# Nanobody substitutions against a DUF1823 protein

The binder, a nanobody, covered a surface of helices and loops on a DUF1823 domain-containing protein from Cyanobacteriota, where hydrophobic side chains lay among charged ones. All structures and outcomes were computed by a model, and none was measured.

Target sequence: MTDLPPLNADTIWAILNDTIDDTIANRLVCHYLGYDDKTVDPQWLEAYPDPPNFIESRPAVVKLTRSIPPENKQLLKEQLGFGGYKVDELVPRKTRRATMANWLLSYMQQNQIPL

Starting nanobody: QVQLVESGGGLVQAGDSLRLSCAASGRSLSTFIMAWFRQAPGKEREFVAAIRWSDGKTYYADSVRGRFTISKDNAKNTVNLRMNSLKSEDTAIYYCAAVDVQILSDDGFEVDDYYWGQGTQVTVSS

Structure prediction before any mutation:
């Protein structure tokens, strides 16, 4: 749990396809939010002084969703061709992981990180 | 913000029927899938049935197909689950879910937002 996977398309697919565990996916988002190096925005620290758990906390994942720029809301489809989940897969754990994946893609685009 | 209130749970005997209702408030449901999930003790939450609000398309888990019927009432913003021929295996907490989605295909969805109700207990005794 101490090493993070690289931020690339393979890692995003691993989150979507459930081949990377919840803890690693969550640490990845918190890392790029700036919790590890204490660069996280004050608005995040005000709500979550410690790194949140986006899989277990609906308020945290809602805040994450709302932080994605409107033009980046569909990056999973646009950049990866993600076809979505089936209706029986629309459980909170899966859908929150997809939000985390989309947020990470948005971060990559905003910071010019190649897929 | 969507608020969901479930009702209609209870204790029944095998073979009985029950009707669950879920009242939604706060937003238009036009882009939502409304769903029922259930969770038995010691098991993961599992899908039961769903209805796509825009056109009324319904989806059912294999374990309930033919016994359960999901429907909606546009005027009341409610979703109903009529459960016939109940079995002991149907015992669970039933959760209403409202899933704001982008529809990518008939059964391919990307979630924008997700809301759960507090759940209603259904217990089926033999």
């Amino acid at each position: 749990m101490t090493d993070l996977p690289p931020l690339n398309a393979d890692t995003i697919w691993a989150i979507l396809n459930d081949t990377i565990d919840d803890t690693i996916a969550n640490r990845l988002v918190c890392h790029y939010l700036g919790y590890d190096d204490k660069t996280v925005d004050p608005q995040w620290l005000e709500a979550y002084p410690d790194p949140p758990n986006f899989i277990e906390s609906r308020p945290a994942v809602v805040k994450l969703t709302r932080s994605i720029p409107p033009e980046n809301k569909q990056l999973l489809k646009e950049q990866l061709g993600f076809g979505g989940y089936k209706v029986d897969e629309l459980v909170p754990r899966k859908t929150r992981r997809a939000t985390m994946a989309n947020w990470l893609l948005s971060y990559m685009q905003q910071n010019q990180i190649p897929l | 913000q969507v608020q969901l209130v479930e009702s209609g749970g209870g204790l029944v005997q095998a073979g009985d029927s029950l009707r669950l209702s879920c009242a939604a408030s706060g937003r238009s449901l036009s882009t939502f899938i409304m769903a029922w999930f259930r969770q038995a003790p010691g098991k993961e939450r599992e899908f039961v049935a769903a209805i796509r609000w825009s056109d009324g398309k319904t989806y059912y888990a294999d374990s309930v197909r033919g016994r359960f019927t999901i429907s909606k009432d546009n005027a009341k913003n409610t979703v109903n689950l009529r459960m016939n021929s109940l079995k002991s295996e149907d015992t669970a907490i039933y959760y209403c879910a409202a899933v704001d989605v982008q529809i990518l295909s008939d059964d391919g969805f990307e979630v924008d937002d997700y809301y759960w109700g507090q759940g209603t207990q259904v217990t089926v005794s033999s």

Numbering is sequential along each chain, without an antibody scheme. All substitutions were in the binder. Each variant was made from and compared with the current lead, initially the starting nanobody.

## 1. Positions 59 and 114

This variant combined Y to W at position 59 (CDR2) with Y to N at position 114 (CDR3). Y59 had touched target V87, while Y114 lay against target L90, V91 and T95 and hydrogen-bonded to R58 and L90. Predicted affinity was essentially unchanged, and the lead stood. W59 still touched V87, and N114 retained only a link to T95, now a hydrogen bond. Y114 seemed dispensable, unless W59 compensated.

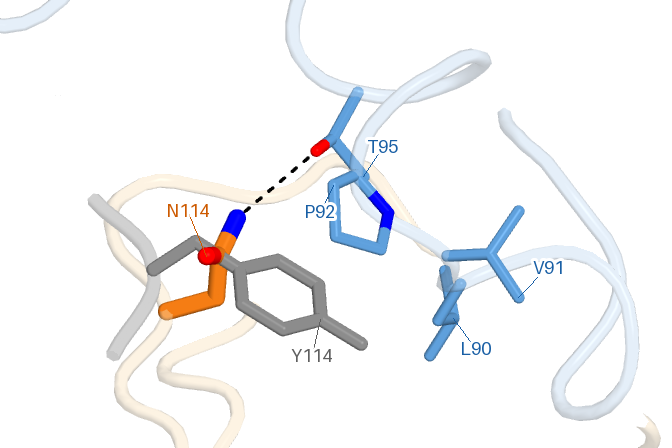
Y to N at position 114 near target L90, V91 and T95, with the old side chain gray, the new one orange and target residues blue. Dashes in these pictures mark polar contacts in a single prediction; only those that persist from model to model count as bonds in the text.

## 2. Position 114

Y to E at position 114 replaced the same tyrosine beside target L90, V91 and T95. Predicted affinity increased greatly, making this the current lead. E114 kept the backbone hydrogen bond to target R58 and formed a salt bridge with R96. Since the neutral asparagine had brought no gain in its variant, charge pairing was the likely cause.

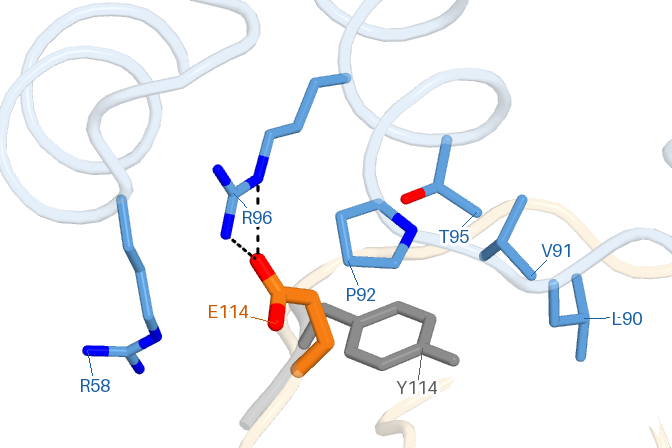
Y to E at position 114, with target R58, L90, T95 and R96.

## 3. Position 111

V to W at position 111 enlarged a CDR3 residue resting on target T95. By the model, the variant was far less likely to bind, and it was dropped. W111 hydrogen-bonded to T95 and reached R96, but binder D107 lost its bond to the target V87 backbone. The bulky ring may have displaced the loop.

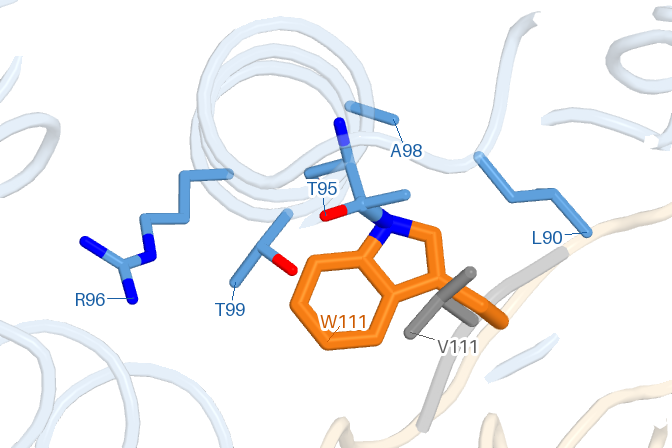
V to W at position 111, with target T95 and R96.

## 4. Positions 99 and 102

CDR3 received V to I at position 99, which had grazed target L90, and Q to R at position 102, which had hydrogen-bonded to target Q74. Predicted affinity increased, and both were carried forward. I99 sat more fully against L90, while R102 bonded to the target K73 backbone despite their like charges. Binder L104 gained contacts with target K77 and G84, whereas binder D107 and F109 let go of V87. Neither substitution could be credited alone.

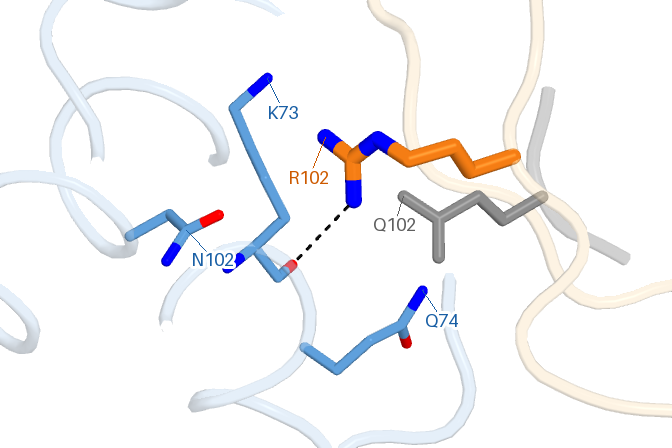
Q to R at position 102, with target K73, Q74 and N102.

## 5. Position 105

S to D at position 105 altered a CDR3 serine hydrogen-bonded to the target G83 backbone. The model found binding about as likely as before, so the lead stayed. D105 formed a salt bridge with target K77, which perhaps only offset the lost bond.

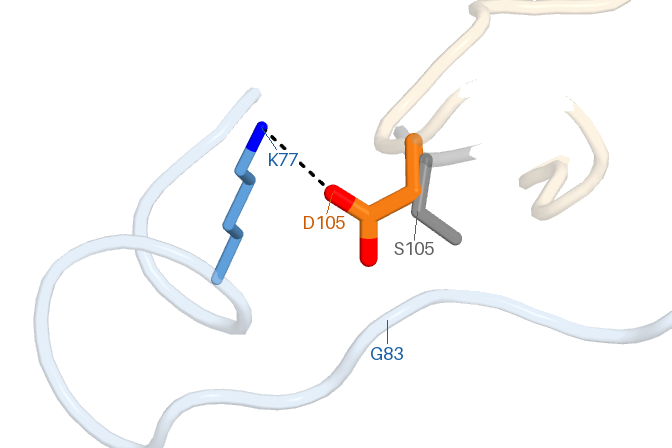
S to D at position 105, with target K77 and G83.

## 6. Position 102

R to Y at position 102 removed the arginine bonded to target K73. Predicted affinity held steady, and arginine was retained. Y102 lay against target Q74. Binder contacts with K86 and V87 returned as others with K77, G83 and G84 were lost, suggesting an even trade.

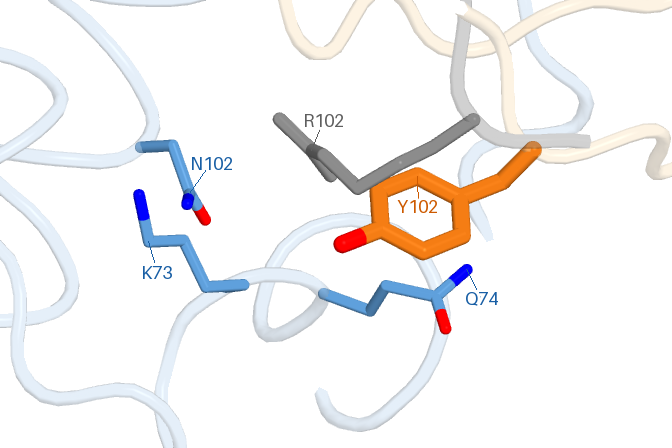
R to Y at position 102, with target K73 and Q74.

## 7. Position 109

F to V at position 109 shortened a CDR3 residue that touched target L90 and paired backbones with target Y85. A large decrease in predicted affinity ruled the variant out. V109 kept both interactions, but other binder contacts with K73, G84 and R58 disappeared. The ring may have helped hold CDR3 in shape.

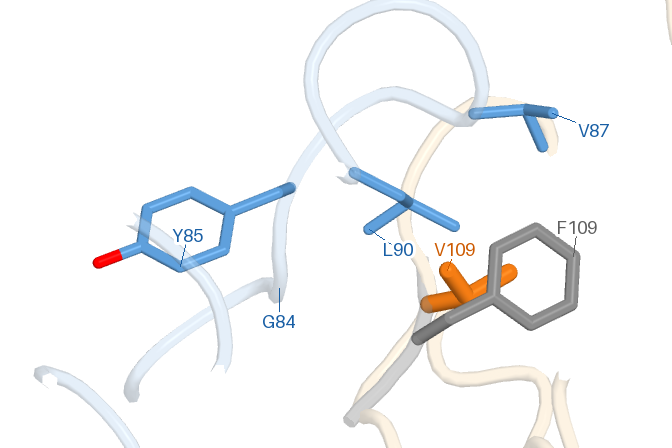
F to V at position 109, with target Y85, V87 and L90.

## 8. Positions 59 and 101

Y to N at position 59, beside target V87, accompanied V to Q at position 101, a CDR3 residue just brushing target L90. The pair was much less likely to bind, by the model, and was discarded. The binder could not be placed reliably, so no new contacts could be read. Polar amides may have suited these hydrophobic neighbors poorly, though either substitution could have been responsible.

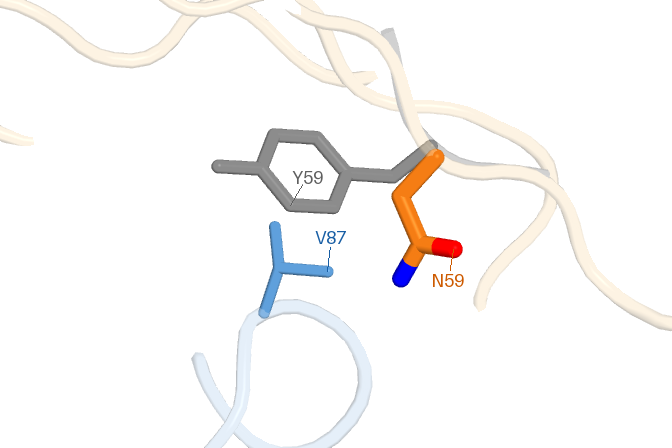
Y to N at position 59 near target V87, with the variant overlaid on the earlier design's pose.

## 9. Position 110

E to L at position 110 changed a CDR3 glutamate lying against target F82. Predicted affinity increased, and the variant became the current lead. L110 touched target L76, and binder R102 gained a hydrogen bond to target N102. Leucine probably suited this hydrophobic patch better than a carboxylate, which is costly to remove from water.

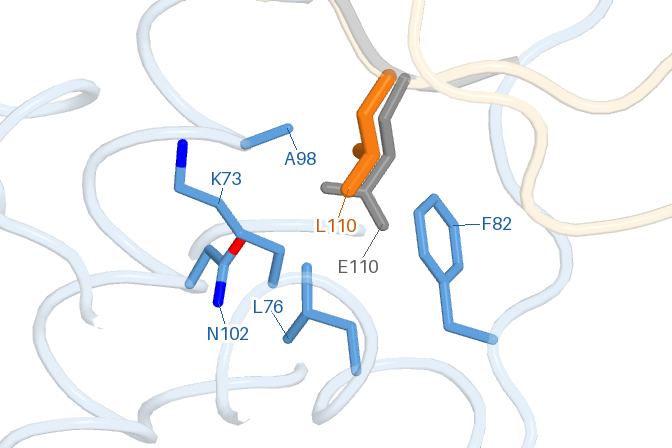
E to L at position 110, with target L76, F82 and N102.

## 10. Position 105

S to Y at position 105 replaced the serine touching and bonded to target G83. No clear change in predicted affinity followed, and serine remained. Y105 leaned on target K77 and G83, while binder L104 lost touch with F82, G83 and G84, possibly cancelling any benefit.

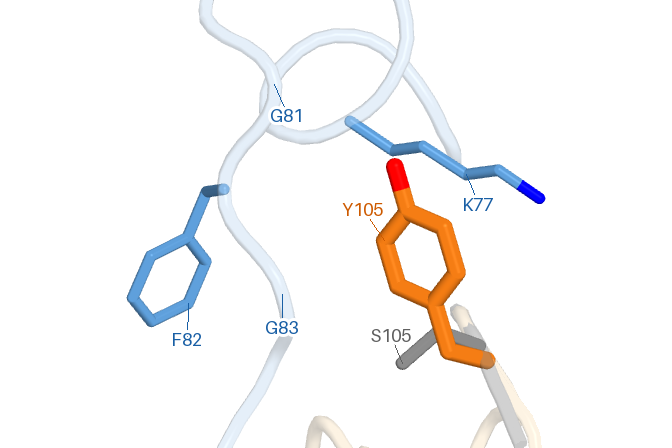
S to Y at position 105, with target K77, F82 and G83.

## 11. Positions 59 and 113

This variant paired Y to K at position 59, next to target V87, with D to Y at position 113 in CDR3. D113 had formed a salt bridge with target R58 and touched V62. Predicted affinity decreased sharply, leaving the lead in place. The model gave no dependable binding arrangement. Losing the salt bridge or placing a charge beside V87 could each have contributed.

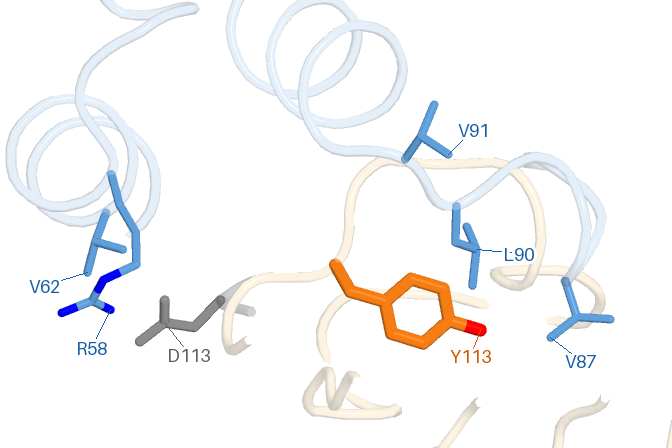
D to Y at position 113 near target R58 and V62, with the variant overlaid on the earlier design's pose.

## 12. Position 102

R to E at position 102 reversed the charge of a residue bonded to the target's K73 backbone and N102. By the model, binding became less likely, and the substitution was rejected. E102 hydrogen-bonded to target Q74 and formed no salt bridge with K73. Arginine's reach and hydrogen bonds may have mattered more than the nearby like charge.

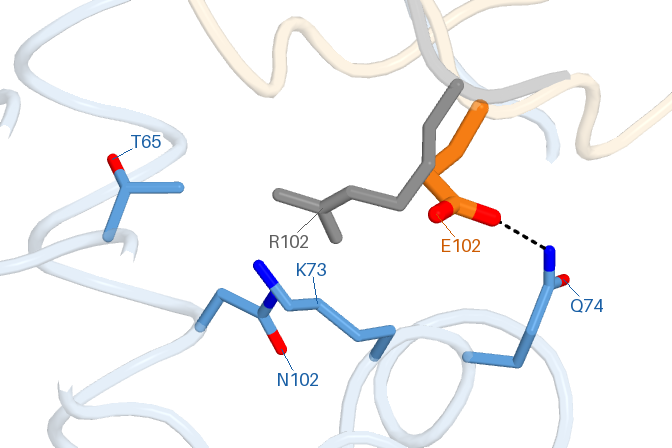
R to E at position 102, with target K73, Q74 and N102.

## 13. Positions 102 and 104

R to H at position 102 was combined with L to S at position 104. R102 had bonded to target K73 and N102, and L104 had covered target K77, F82, G83 and G84. Predicted affinity decreased steeply, and neither was kept. H102 scarcely reached K73 and Q74. S104 bonded to the F82 backbone but covered less surface, and binder L110 left target L76. Reduced packing was a plausible cause, attributable to neither substitution alone.

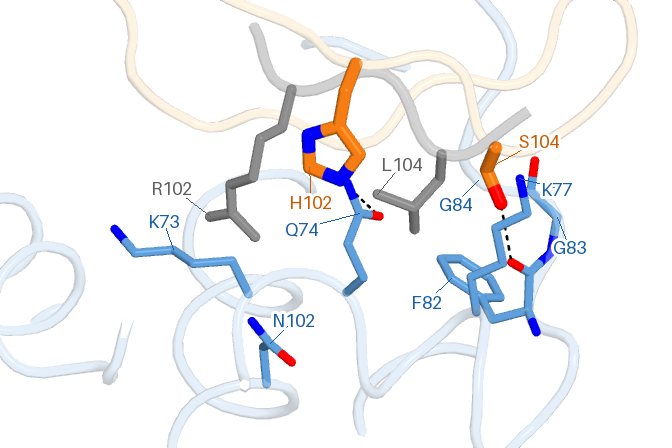
R to H at position 102 and L to S at position 104, with target K73, K77, F82 and G83.

## 14. Position 105

S to T at position 105 added a methyl group to the residue bonded to target G83. The variant was about equally likely to bind, by the model, and was not adopted. T105 preserved the bond and touched target K77, consistent with a tolerant position.

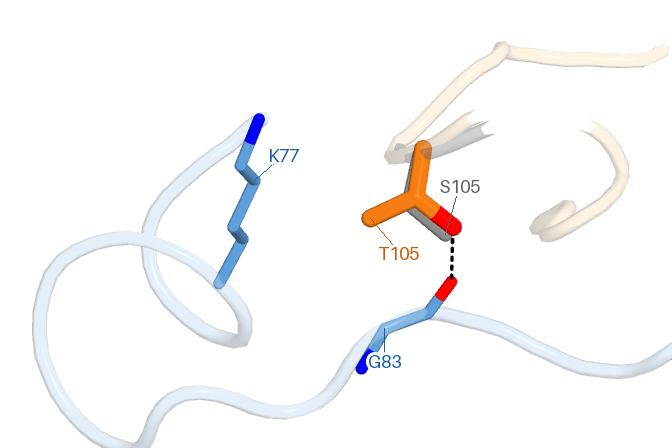
S to T at position 105, with target K77 and G83.

## 15. Positions 102 and 109

R to Q at position 102, beside target K73 and N102, was made with F to W at position 109, beside target Y85 and L90. Predicted affinity decreased, so the lead was unchanged. Q102 made only marginal contact with K73 and Q74. W109 kept the Y85 backbone pairing but shifted from L90 to K86 and V87, and binder I33 lost V87. Either the lost arginine bonds or the larger ring could have been responsible.

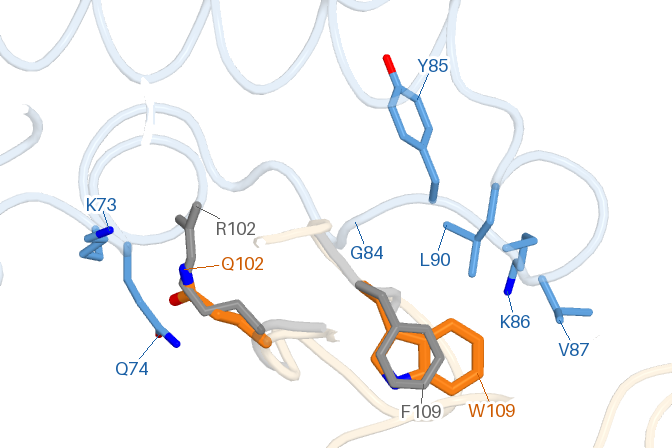
R to Q at position 102 and F to W at position 109, with target K73, Y85, V87 and L90.

## The final design

Variant 9 ranked best overall, carrying I99, R102, L110 and E114. Its interface was modelled with confidence, and its predicted affinity was far above that of the start.

Final nanobody: QVQLVESGGGLVQAGDSLRLSCAASGRSLSTFIMAWFRQAPGKEREFVAAIRWSDGKTYYADSVRGRFTISKDNAKNTVNLRMNSLKSEDTAIYYCAAIDVRILSDDGFLVDDEYWGQGTQVTVSS

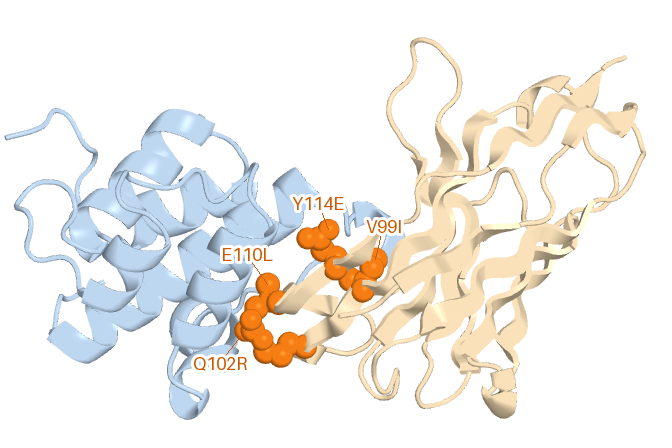
The final complex, with the target pale blue, the binder pale orange and side chains differing from the start as orange spheres.

## What the predictions favored

CDR3 carried most of the interface. The clearest preferences were glutamate at binder position 114, facing target R96, and leucine at 110, against target L76. The predictions also favored F109 against target L90 and a compact V111 against T95. Position 105 was permissive, and 102 accepted arginine or tyrosine.

Evidence from paired substitutions was less certain, but supported an acid at 113 facing target R58, an aromatic at 59 beside V87, and aliphatic residues at 99, 101 and 104. Binder I33, F37, F47 and W116 covered target V87, V91 and P92 but were never varied.

The predictions argued against tryptophan at 111, valine at 109 and glutamate at 102, and more tentatively against replacing the hydrophobic residues at 59, 101 or 104 with polar ones.